Side-chain edits in a minibinder against dTDP-4-dehydrorhamnose 3,5-epimerase

The target was dTDP-4-dehydrorhamnose 3,5-epimerase: MQIKNYPIEGVVEITPRIFADDRGAFLETFSAKLFAEAGISDTFVQDNQSISKKGVLRGLHFQKPPYAQAKLVSVVVGRALDVAVDIRKGSPTYGQHVTCLLEADKRNCFFIPVGFAHGFVALEEGTVFQYKCSNYYNKESEGGLLWNDPALNIDWGIEQPLISEKDEILPTLEGFDSPF

The starting minibinder was: SFENMTLKQLRAALAVIREQLYALWKLSGIEGSSEEQLRNGLGDDPAINAEIRRLLEEFRAALRQYMKLLQ

Here is the predicted structure of the unmutated complex.
């Protein structure tokens, strides 16, 4: 298991060990014991999948306390660029972001702690994005940030993503009152 | 009309339009779907749909001006 830390505290990429031979491959996609060694001690209560056309962008999303979510995200089929934006009040890295290229053949995963806004863009047709959440979906606690806000300066690597109308009207970071 | 607004006025206009859109999406009956990322925000009522489209265009215009001033 390989662990990559980032300059933004709490965000971690994990690349699992894959046991492969001529018949196929085996890996542990999640192990609470091993992931706790990487500093991931959250209890994950819900797993979700999305299937996206190439260029679909979802985000940037979070849920407000007391329904806040940590997420452990990966790609089962295809490739996606994953983004985490630090929105923790008082963080020395507030408003900064990290990106992680998620690839099905690497089975790498990316941990987004509570206090981050999260999004991704599918880089291949039919990308299957899978993630664990530390809290259940709660509609009334939903919030977000605008994906192309210049103050965030995120390079998604795609010029014309496919985005829902609700994601196109999310607030910008300027004047944003973070719930974290 | 957005061309004469300050950044602060544009942020306020964007916030107002956003709240109006949320209210119309709730009235259209599509609010609460777990698949909201798959919908374009339109329901069955033609009058509500027309107003949603109008407000989206207003939002986009205000957002374009806001982004222009940030350059």
């Amino acid at each position: 298991m390989q662990i990559k830390n980032y300059p933004i505290e709490g965000v971690v990429e994990i690349t699992p060990r894959i046991f492969a031979d001529d018949r196929g491959a085996f890996l542990e996609t999640f192990s609470a014991k091993l992931f706790a060694e990487a500093g991931i001690s959250d209890t994950f209560v819900q797993d979700n999948q999305s299937i996206s056309k190439k260029g679909v962008l979802r985000g940037l999303h979070f849920q407000k306390p007391p329904y806040a979510q940590a997420k452990l995200v990966s790609v089962v089929v295809g490739r996606a660029l994953d983004v985490a934006v630090d929105i923790r009040k008082g963080s020395p890295t507030y408003g900064q972001h990290v990106t992680c290229l998620l690839e099905a053949d690497k089975r790498n995963c990316f941990f987004i702690p509570v206090g981050f806004a999260h999004g991704f863009v599918a880089l291949e047709e039919g990308t299957v994005f899978q993630y664990k959440c530390s809290n259940y979906y709660n509609k009334e606690s939903e919030g977000g940030l605008l994906w192309n806000d210049p103050a965030l300066n995120i390079d998604w690597g795609i010029e014309q993503p496919l985005i829902s109308e609700k994601d196109e009207i999310l607030p910008t970071l300027e004047g944003f009152d973070s719930p974290f | 009309s957005f061309e004469n607004m300050t950044l602060k006025q544009l942020r306020a206009a964007l916030a107002v339009i956003r709240e109006q859109l949320y209210a119309l999406w709730k009235l259209s009956g599509i609010e609460g779907s777990s698949e909201e990322q798959l919908r374009n925000g339109l329901g069955d009522d033609p009058a509500i749909n027309a107003e949603i489209r109008r407000l989206l265009e207003e939002f986009r215009a205000a957002l374009r001006q806001y982004m222009k001033l940030l350059q």

All structures, and all gains, losses and ties between designs, were estimated by computation rather than measured.

The first mutant, Y22F in the binder's first helix, was predicted to be deleterious. Y22 had rested against target I169, whereas the mutant could not be placed on the target with confidence. Phenylalanine keeps the ring and lacks only the hydroxyl, so that polar group may have mattered, although the contacts did not show how. The starting design remained the parent.

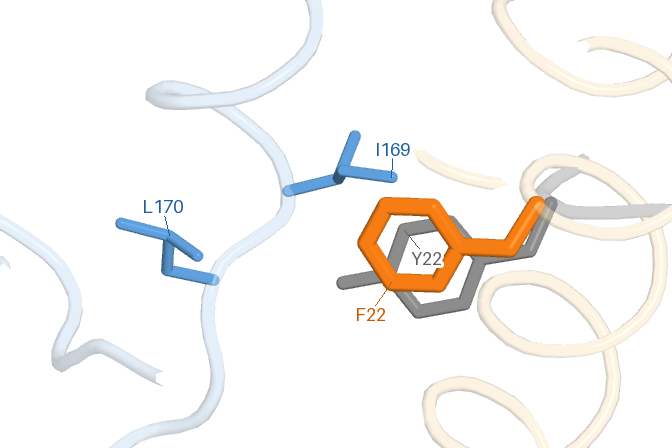
Y22F near target I169 and L170, with the old side chain in gray, the new one in orange and target residues in blue. In every panel, a dashed line is a polar contact in that particular model; the discussion ignores those that don't recur across predictions.

M67N, in the third helix, was also predicted to be deleterious. The methionine had lain against target N148 and P150, and no reliable binding mode emerged with asparagine. A shorter, polar side chain was probably less able to reach and cover the nonpolar proline ring.

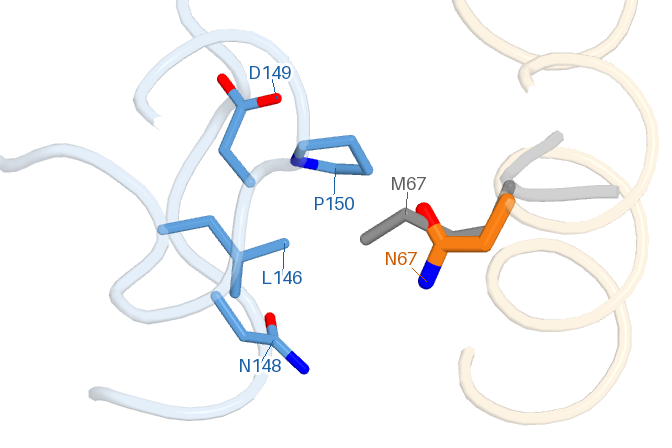
M67N beside target L146, N148, D149 and P150.

For L21K, in the first helix, the predicted effect was strongly deleterious. L21 was among the binder's hydrophobic side chains surrounding target I169. The mutant's placement was uncertain, but a likely cause of the loss was the cost of burying a charge against isoleucine.

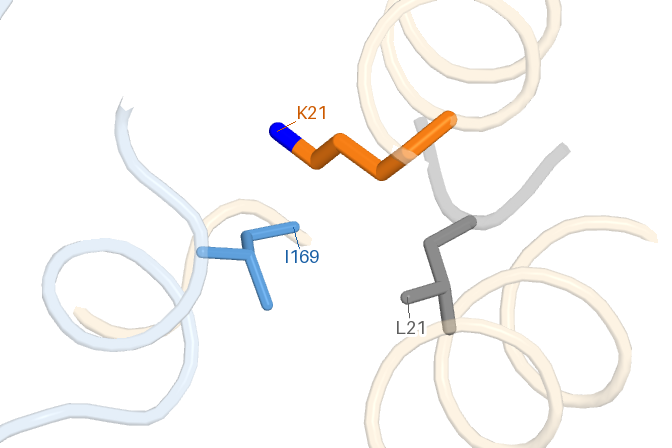
L21K beside target I169.

The loop edit E35D was predicted to be beneficial. E35 had made no persistent contact with the target. The shorter aspartate sat near the like charge of target D167, and binder R11 lost its salt bridge to target E174, so the contacts did not explain the gain. The E35D mutant became the parent.

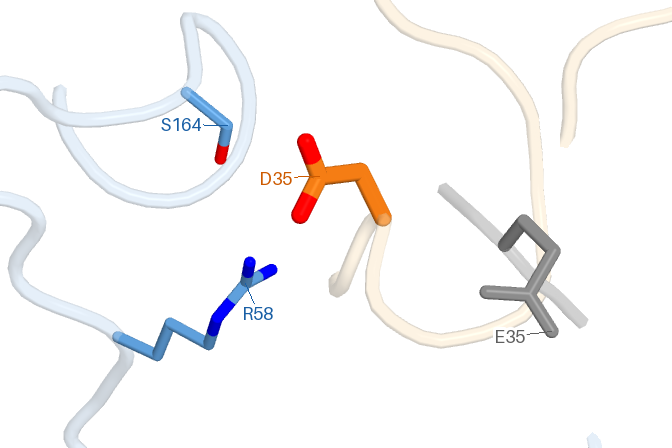
E35D with target R58 and S164, the old binder superimposed on the new pose.

Y22R was predicted to be strongly deleterious relative to this parent. It removed the aromatic ring that had met target I169 and left no dependable model of the complex. Arginine's charged tip presumably suited that nonpolar neighbor poorly. Together with Y22F, the result suggested that both the ring and the hydroxyl of tyrosine were useful here.

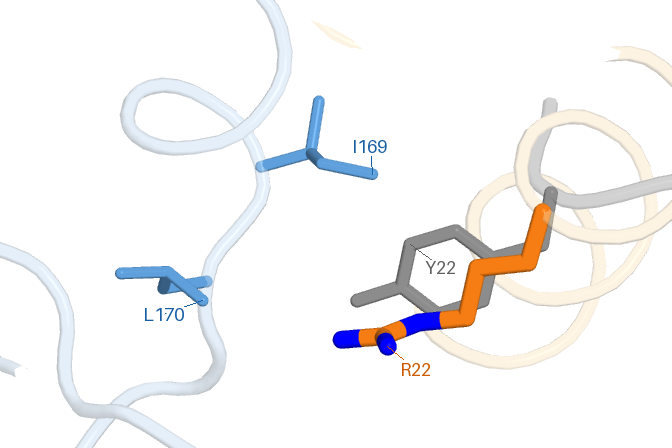
Y22R near target I169 and L170.

S33N, in the binder's loop, came out approximately neutral in the prediction. Serine and asparagine each hydrogen-bonded to target E142 through the binder's backbone, which may be why exchanging one small polar side chain for another mattered little. The edit was not carried forward.

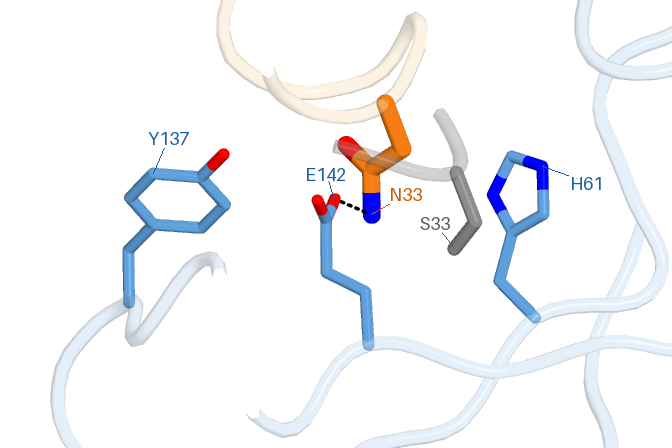
S33N with target H61, Y137 and E142, the old binder overlaid on the new pose.

In the third helix, F59I was predicted to be highly deleterious. F59 had pressed against target I169, and the mutant had no trustworthy bound arrangement. Isoleucine is still hydrophobic, but it is shorter and branches near the backbone, so the reach and flat face of the ring seemed to matter.

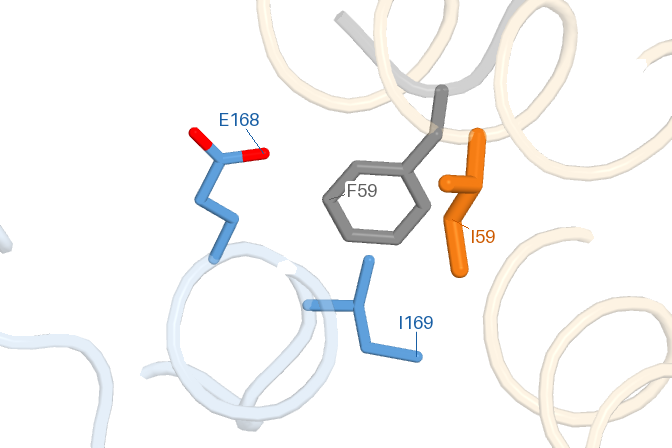
F59I beside target E168 and I169.

One helical turn along, L63K was predicted to be beneficial. Leucine had contacted target L146. Lysine kept that contact and added both a salt bridge to target E168 and a hydrogen bond to its backbone. It probably suited this boundary between nonpolar and acidic surface because its hydrocarbon stem could stand in for leucine while its amine reached polar partners.

Elsewhere, binder R60 gave up its own salt bridge to target E168, binder L7 came against target E174, and binder R11 regained its bridge to E174 and touched target G175. These changes may also have contributed. The parent now carried E35D/L63K.

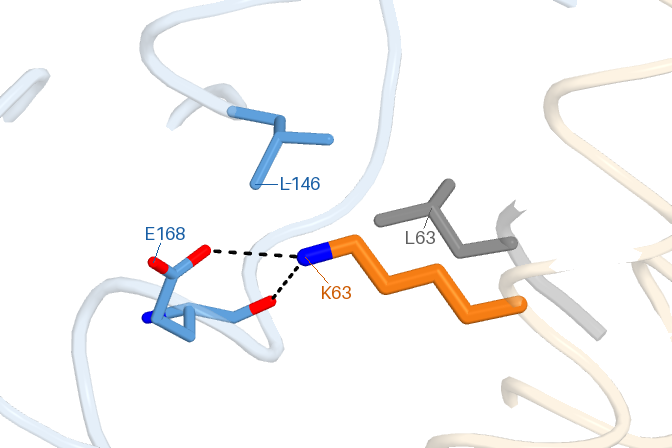
L63K beside target L146 and E168.

L70A, near the end of the third helix, had a strongly deleterious predicted effect. In the parent, L70 spanned target P150, T172 and E174, while alanine reached only P150. The contacts of binder L7 with target E174, and of binder R11 with E174 and G175, disappeared too. The bulk of leucine may have helped seat this whole end of the binder.

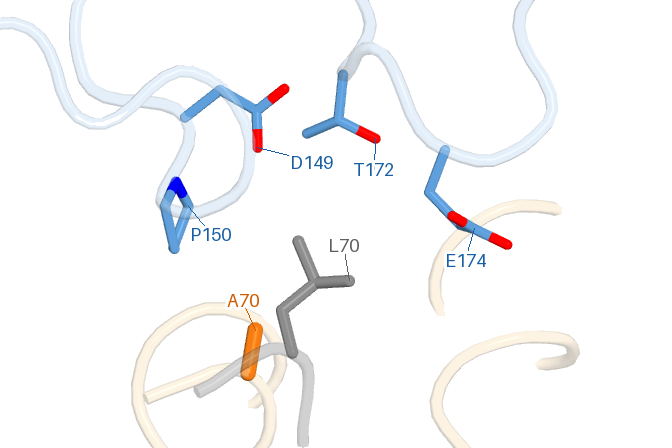
L70A with target D149, P150, T172 and E174.

K63F was predicted to be highly deleterious. Phenylalanine might in principle have covered target L146, but it could supply neither the salt bridge nor the hydrogen bond that lysine made with target E168, and the mutant's position on the target was unresolved. With lysine ranking above both leucine and phenylalanine, hydrophobicity alone appeared to be the poorer match for this site.

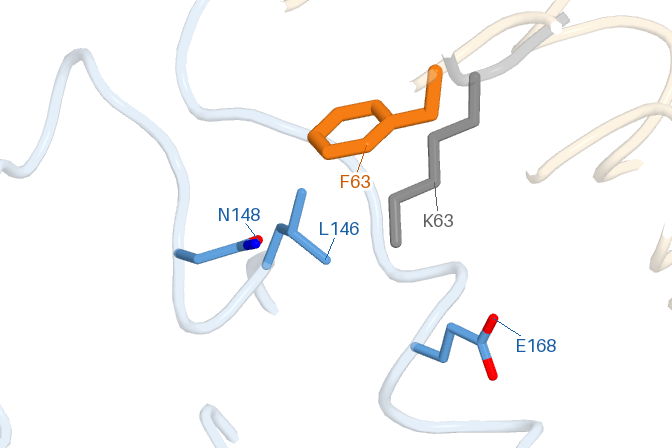
K63F near target L146, N148 and E168.

The prediction for the loop edit E31Q was strongly deleterious. E31 had lain against target K139 and formed a salt bridge with it. Glutamine, similar in size but uncharged, held no lasting contact, and the binder adopted a different pose. The charge pair may therefore have helped to orient the binder.

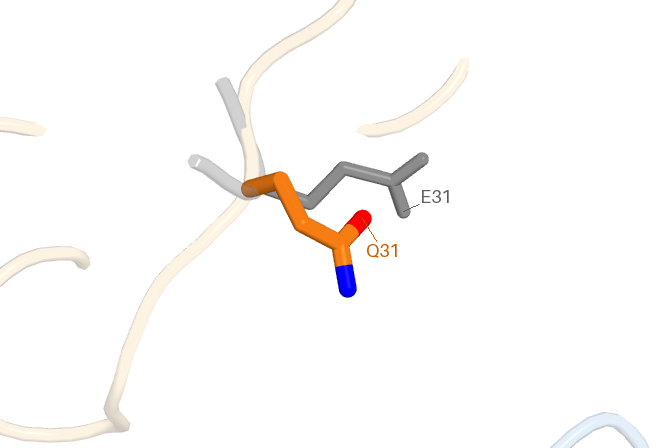
E31Q with the old binder superimposed on the new pose and no target residue near enough to be drawn.

L7R, early in the first helix, was predicted to be beneficial. Where leucine had simply rested against target E174, arginine formed a salt bridge, plausibly a better match for a carboxylate. Binder L70 lost touch with target T172 and E174, so those particular contacts seemed dispensable, at least with R7 present. The edit was kept, making the parent L7R/E35D/L63K.

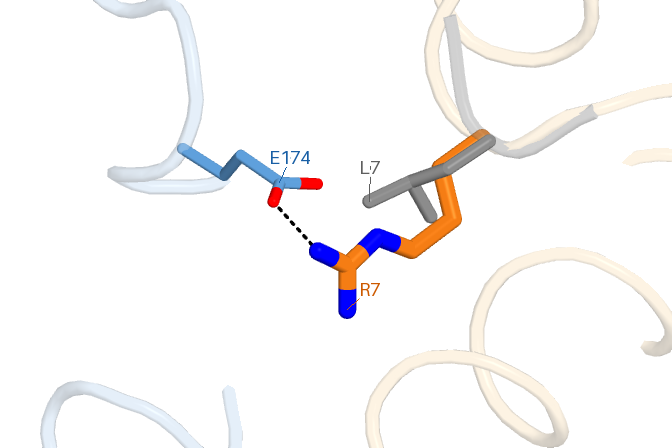
L7R beside target E174.

In the second helix, N40H was predicted to be strongly deleterious. N40 had only grazed target E165, and histidine found no consistent partner. The binder shifted, however, and the neighboring R39 lost its backbone hydrogen bond to the backbone of target E165. The bulkier ring may have disturbed the close approach of the two chains.

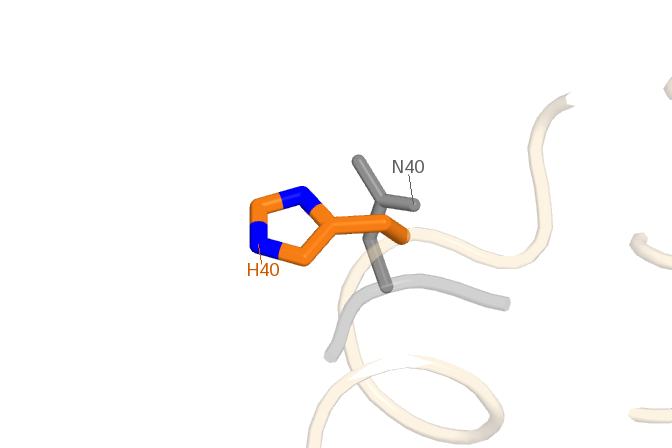
N40H with the old binder overlaid on the new pose and no target residue within drawing distance.

F59K gave a highly deleterious prediction. It replaced the ring that had contacted target I169 with a flexible, charged chain, and no convincing complex was obtained. Since isoleucine had also fared badly, the position appeared to favor an aromatic ring. The contrast with L63K suggested that lysine paid off only where its amine could find a partner.

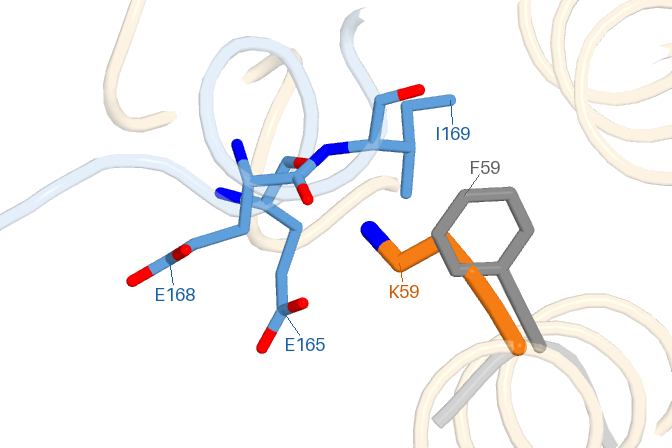
F59K with target E165, E168 and I169, the mutant superimposed on the parent's pose.

G41Y, in the loop after the second helix, was predicted to be strongly deleterious. Glycine had just brushed target E165, and tyrosine made no stable contact despite its size. The backbone hydrogen bond between binder R39 and target E165 was lost, as was the contact of binder E31 with target K139. The loop may have needed glycine's small size or its unusual backbone freedom.

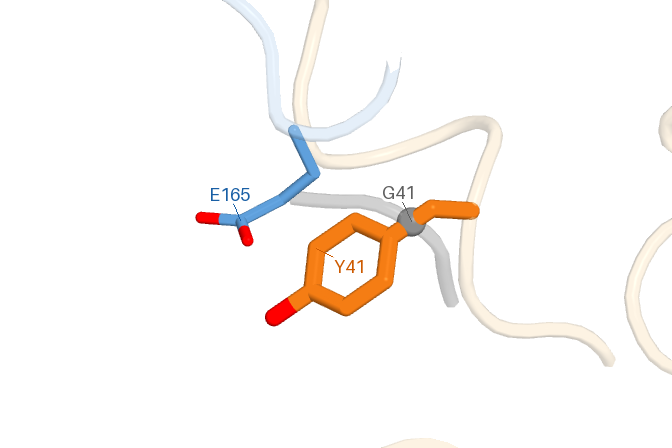
G41Y near target E165.

The best design overall was L7R/E35D/L63K, which had a confidently modelled interface and was predicted to be far better than the start: SFENMTRKQLRAALAVIREQLYALWKLSGIEGSSDEQLRNGLGDDPAINAEIRRLLEEFRAAKRQYMKLLQ

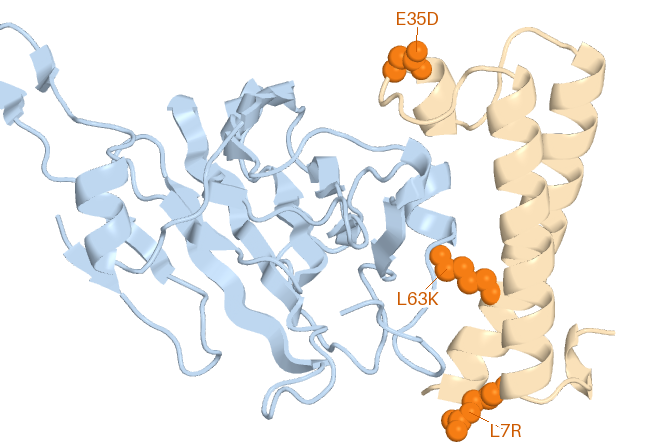
The whole final complex, with the target in pale blue, the binder in pale orange and the side chains that differ from the start as orange spheres.

The predictions favored a binder that enclosed target I169 in hydrophobic and aromatic side chains. Leucine at binder position 21, tyrosine at 22 and phenylalanine at 59 each outranked every replacement tried, while R18 and W25 also contacted I169 but were not varied. A second patch, around target P150, favored the long nonpolar side chains of binder M67 and L70.

Around these patches, the predictions favored complementary charges: arginine at binder position 7, joining R11 at target E174; lysine at 63, lying across target L146 to reach E168; and glutamate at 31, beside target K139. Aspartate was preferred at binder position 35 for reasons that remained unclear, and position 33 tolerated asparagine. The edits to avoid, by these predictions, were those that put charge against target I169, trimmed the side chains covering I169 or P150, removed the charge at binder position 31 or 63, or added bulk at binder N40 or G41, next to the backbone hydrogen bond with target E165.